# Side-chain replacements in a nanobody designed against an Actinomycetes transcriptional regulator

The target was a transcriptional regulator from Actinomycetes: MSITFQPSDLFEGELDKSLLGPPLADVIGKEIPTRMAIPFTSDDSRILSGVWEADPGLSRWEFLERGEAIHVLEGRMVVTEDGGEPVSVEAGTSAIFPIGWQGTWEIHERIRKFFVIFTR

The starting nanobody, numbered sequentially along its chain, was: QVQLQESGGGLVQPGGSLRLSCAASGFISSIILLRWYRQAPGEEREFVAFIFSKDDRTNYADSVKGRFTISRDNGKNTLYLQMNSLKPEDTAVYFCVAFPRWADDSWGQGTQVTVSS

All structures and outcomes described here were computed, and none was measured.

1. The model suggested that Trp102→Phe, in the binder's CDR3, lowered affinity. Trp102 had lain against target Leu20 and Gly21 and hydrogen-bonded to the backbone of target Leu19 and Leu24. Phenylalanine lacks a side-chain hydrogen-bond donor, which may have mattered, but the candidate could not be placed reliably enough to tell.

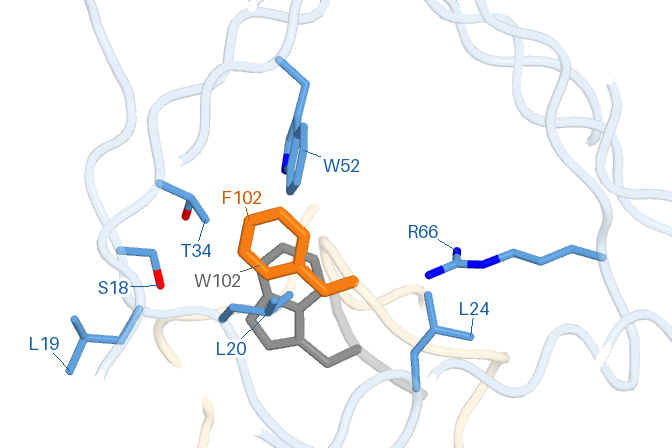
Trp102→Phe is shown with the old side chain gray, the new one orange and target residues, including Leu19, Leu20 and Leu24, blue. Here and below, any dashes link polar atoms that lie close in one sampled model; some don't hold up in repeat predictions, and the text doesn't count them.

2. Introducing Leu33→Asn into CDR1 resulted in a predicted loss of binding. The leucine had rested against target Ser45. No dependable structure emerged for the asparagine, although a polar amide would plausibly be more costly to bury there.

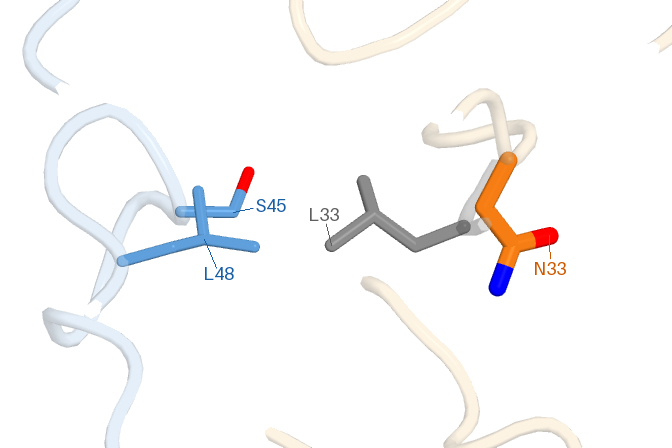
Leu33→Asn is overlaid on the parent pose beside target Ser45 and Leu48.

3. For the Phe52→Trp candidate, altered in CDR2, the modelled interface bound worse. The phenyl ring had met target Ile38 and Thr41. The larger indole may have fitted this loop poorly, though its position remained uncertain.

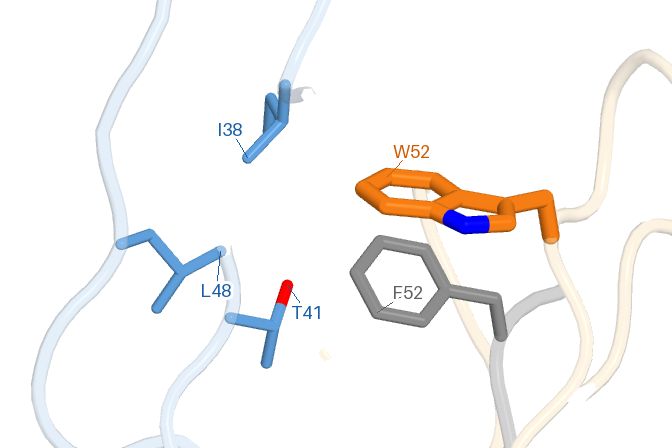
Phe52→Trp appears with target Ile38, Thr41 and Leu48.

4. The calculations indicated that Asp104→Gly, in CDR3, reduced affinity. Asp104 had touched target Leu64 and Glu65 and hydrogen-bonded to the latter's backbone, despite their like charges. The new contacts were unresolved, but lost bonding or added flexibility may have outweighed any relief of repulsion.

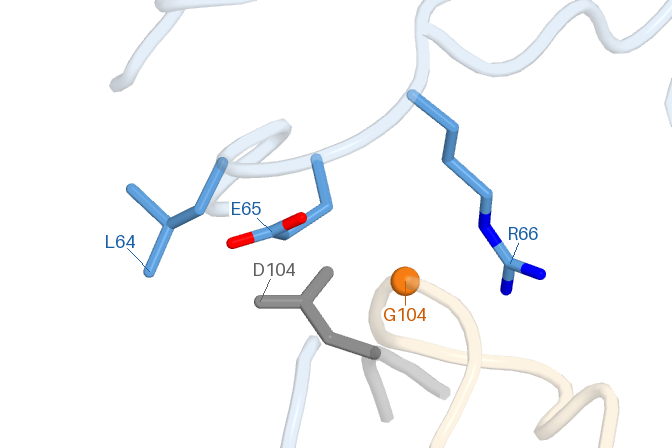
Asp104→Gly is drawn with target Leu64, Glu65 and Arg66.

5. When CDR3 took on Phe99→Leu, the expected result was weaker binding. Phe99 had sat against target Leu48, Arg66 and Thr119. Leucine's placement was unclear, but the outcome suggested that hydrophobicity alone could not substitute for a broad, flat ring.

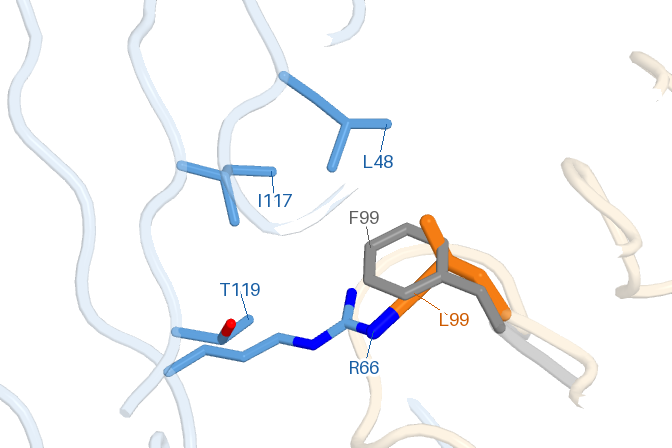
Phe99→Leu is shown among target Leu48, Arg66, Ile117 and Thr119.

6. The candidate combining Phe52→Ser and Asp104→Trp was predicted to bind worse. It removed the ring beside target Ile38 and Thr41 and put a bulky indole where aspartate had bonded to target Glu65. The complex was poorly defined, and the two effects could not be separated.

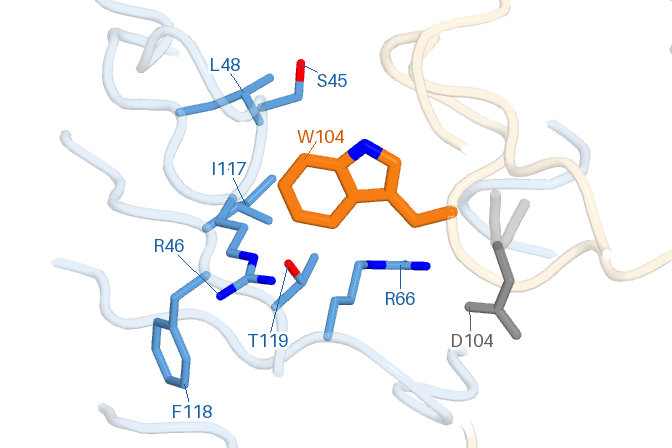
Asp104→Trp appears with target residues including Arg46, Leu48, Arg66 and Thr119.

7. According to the model, Phe52→Ile with Phe99→Tyr left affinity lower than before. A branched side chain replaced the ring at target Ile38, while the ring at target Leu48 and Arg66 acquired a hydroxyl. Either could have disturbed packing, and no trustworthy structure distinguished them.

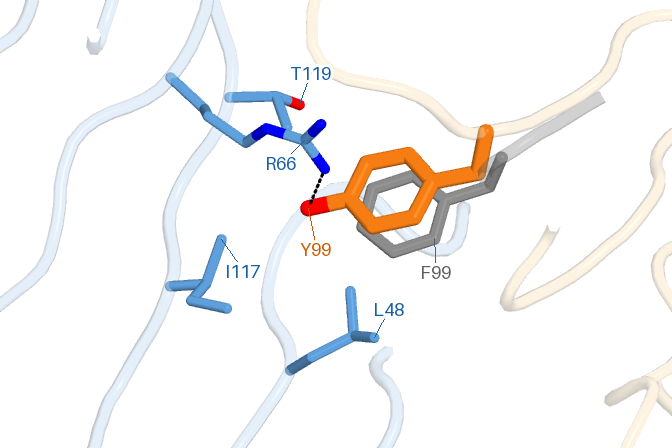
Phe99→Tyr is drawn beside target Leu48, Arg66, Ile117 and Thr119.

8. Giving the binder Phe99→Asn brought a computed loss of binding. The geometry was uncertain, but a small amide would probably cover target Leu48 and Arg66 less well than the ring had, in keeping with the leucine result.

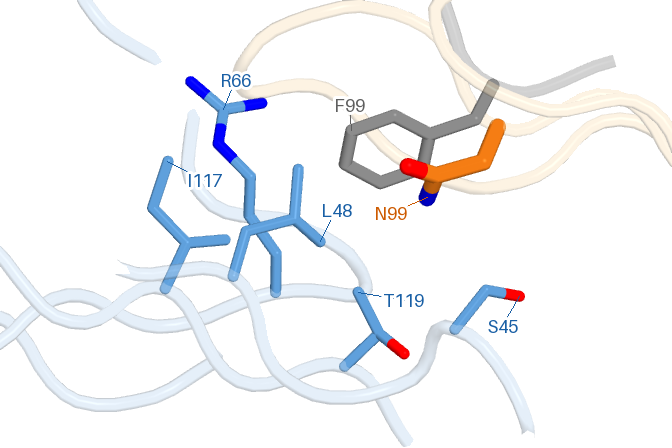
Phe99→Asn is shown with target residues including Leu48, Arg66 and Thr119.

9. With Phe99→Gln and Trp102→Tyr together, the interface was predicted to bind less well. The original rings had engaged separate target patches, around Leu48 and Leu20. No reliable arrangement was found, and neither replacement could be blamed individually. The starting design remained the parent sequence.

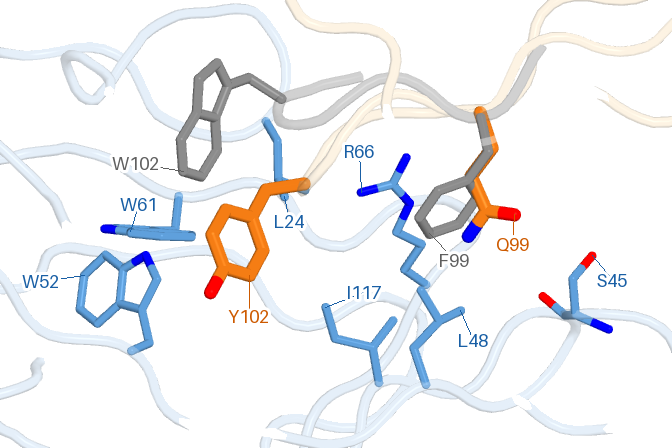
Phe99→Gln and Trp102→Tyr are overlaid on the parent pose, with target residues including Leu24, Leu48 and Arg66.

10. The model suggested that Arg101→Phe with Trp102→Asn, both in CDR3, raised affinity. Arg101 had formed a salt bridge with target Asp16 and touched Ser18. Phe101 instead reached target Met36, Trp52, Phe115 and Ile117, keeping the backbone hydrogen bond to Arg66. Asn102 retained the main-chain bond with target Leu24 and bonded to the backbone of Gly21 in place of Leu19. Elsewhere, binder Lys54 gained a hydrogen bond to the backbone of target Lys17, and binder Phe50 lost contact with target Asp43. Burial of the new ring was a plausible explanation, but neither replacement was tested alone. Both entered the parent sequence.

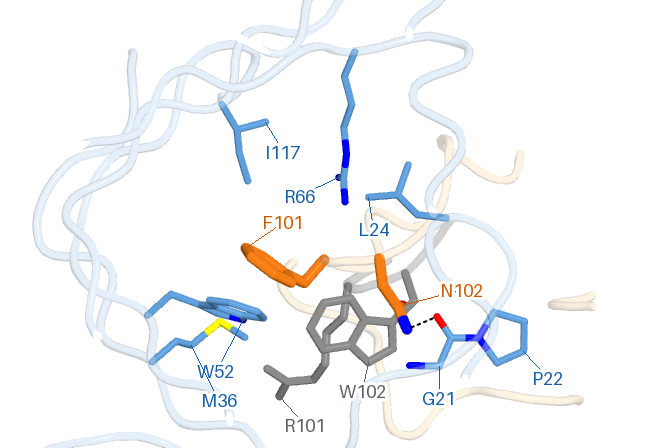
Arg101→Phe and Trp102→Asn appear with target residues including Gly21, Leu24, Met36, Trp52 and Ile117.

11. Adding Arg57→Tyr in CDR2 and Phe99→Val in CDR3 produced a large predicted loss of binding. Arg57 had hydrogen-bonded to the backbone of target Ile38, and Phe99 had covered target Leu48 and Arg66. Both interactions may have suffered, although no credible complex was available to apportion the effect.

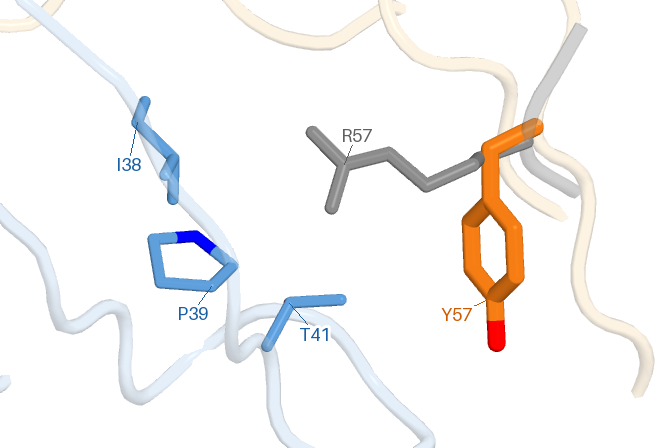
Arg57→Tyr is overlaid on the parent pose near target Ile38, Pro39 and Thr41.

12. For the Ile32→Thr candidate, changed in CDR1, computed binding was worse. Ile32 had nestled against target Met36 and Ile38. Threonine could not be located with confidence, but its smaller, more polar side chain presumably suited these nonpolar partners less well.

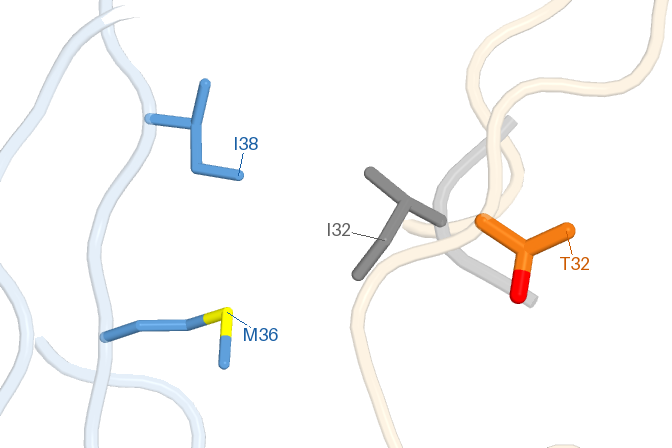
Ile32→Thr is drawn beside target Met36 and Ile38.

13. The model indicated that Ala103→Gly, in CDR3, left affinity about where it was. Glycine kept the backbone hydrogen bond to target Arg66 but gave up the contact with target Pro23, which apparently contributed little. The parent sequence kept alanine.

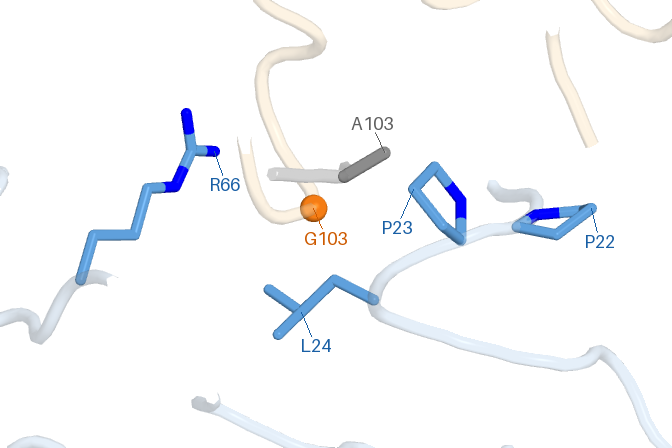
Ala103→Gly is shown with target Pro22, Pro23, Leu24 and Arg66.

14. With Ile32→Leu in the binder, the expected result was a loss of binding. The new contacts could not be established. Since leucine matches isoleucine in size and hydrophobicity, the fit against target Met36 and Ile38 seemed to depend on shape as well.

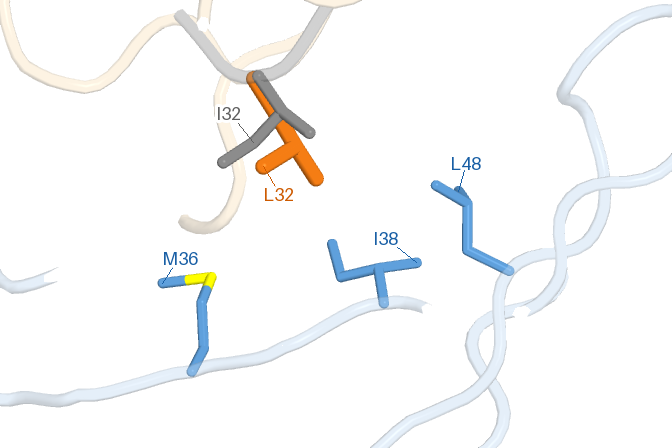
Ile32→Leu appears beside target Met36, Ile38 and Leu48.

15. The candidate carrying Phe50→Thr in CDR2 was predicted to bind far worse. Phe50 had lain across target Thr41 and Ser45. Threonine was probably too short to span that loop, though the model settled on no clear arrangement.

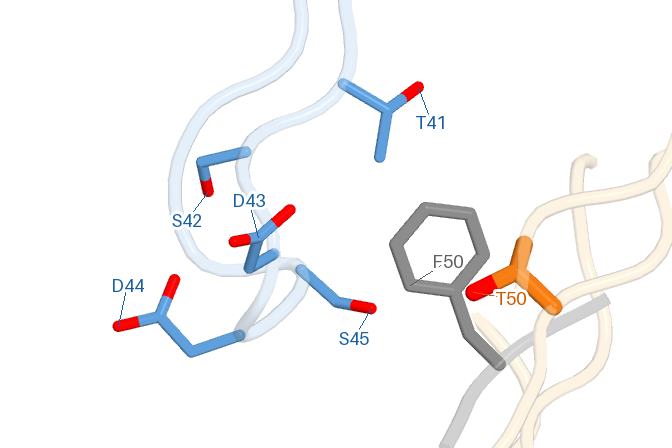
Phe50→Thr is drawn with target residues Thr41 through Ser45.

16. The calculations suggested that Ala103→Leu left affinity higher than before. Alanine had touched target Pro23 and bonded through its backbone to Arg66, whereas leucine rested against target Glu65. Binder Phe50 gained contact with target Asp44, while binder Phe101 and Asn102 lost their hydrogen bonds to target Arg66 and Gly21, respectively. The added packing may have compensated, but the contacts did not fully explain the gain. Leu103 was carried forward.

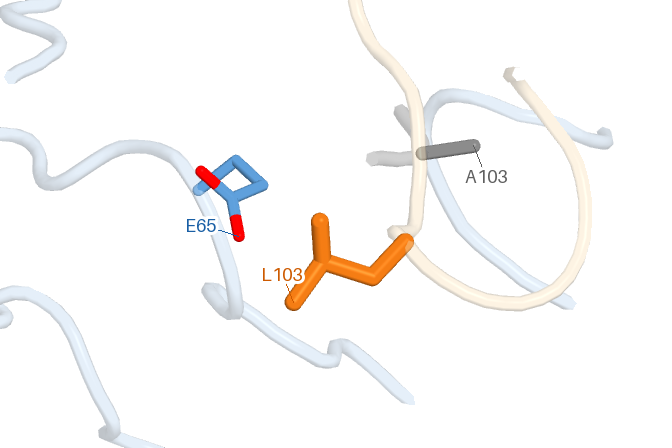
Ala103→Leu is shown beside target Glu65, with the previous binder overlaid on the new pose.

17. Introducing Ser30→Asn into CDR1 gave a predicted improvement in binding. Serine had hydrogen-bonded to the backbone of target Leu19 and Gly21. Asparagine kept only the Leu19 bond, still touched Gly21 and also reached target Leu24, while binder Leu103 gained contact with target Leu64. The longer side chain may have fitted more closely while preserving a polar anchor. The replacement was retained.

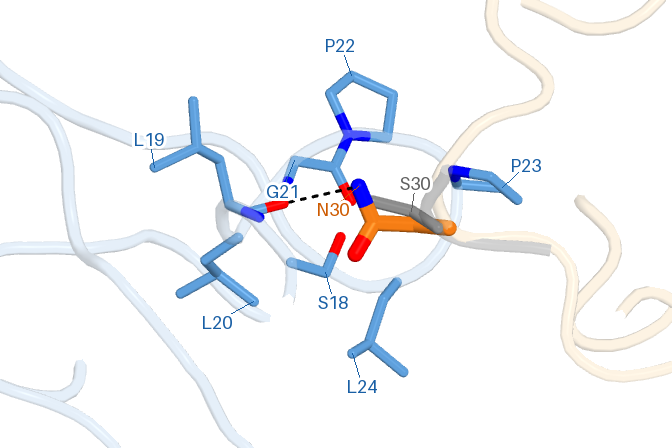
Ser30→Asn appears with target residues Ser18 through Leu24.

The best design combined Ser30→Asn, Arg101→Phe, Trp102→Asn and Ala103→Leu. It was predicted to bind far better than the starting nanobody, with moderate confidence in its modelled interface.

Its sequence was: QVQLQESGGGLVQPGGSLRLSCAASGFISNIILLRWYRQAPGEEREFVAFIFSKDDRTNYADSVKGRFTISRDNGKNTLYLQMNSLKPEDTAVYFCVAFPFNLDDSWGQGTQVTVSS

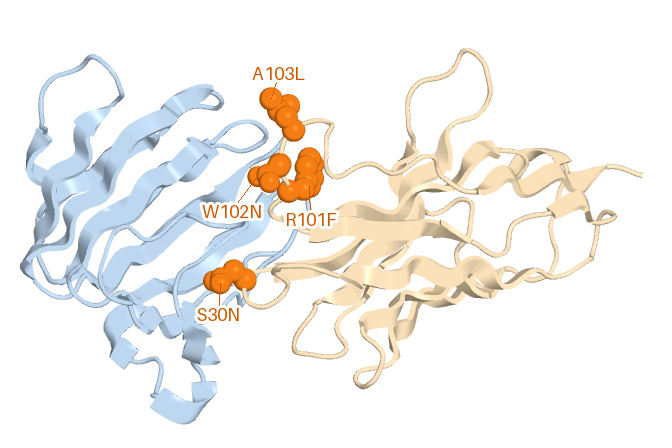
The final complex is shown with the target pale blue, the binder pale orange and side chains that differ from the start as orange spheres.

Overall, the predictions favored a binder with well-fitted nonpolar side chains: Ile32 against target Met36 and Ile38, Phe50 across the target loop from Thr41 to Ser45, Phe52 against target Ile38, Thr41 and Leu48, and Phe99 against target Leu48, Arg66, Ile117 and Thr119. Around them, the polar binder residues Asn30, Arg35, Arg57 and Asn59 hydrogen-bonded to the target backbone, although only position 30 was varied alone.

In CDR3, the predictions preferred leucine at position 103, beside target Leu64 and Glu65, together with the Phe101 and Asn102 pair. That pair's earlier contacts did not persist in the final model, so its structural role remained uncertain. The replacements to avoid were smaller, nonaromatic side chains at binder positions 50 and 99, tryptophan at 52, threonine or leucine at 32, asparagine at 33 and, at least in the starting loop, phenylalanine at 102 or glycine at 104.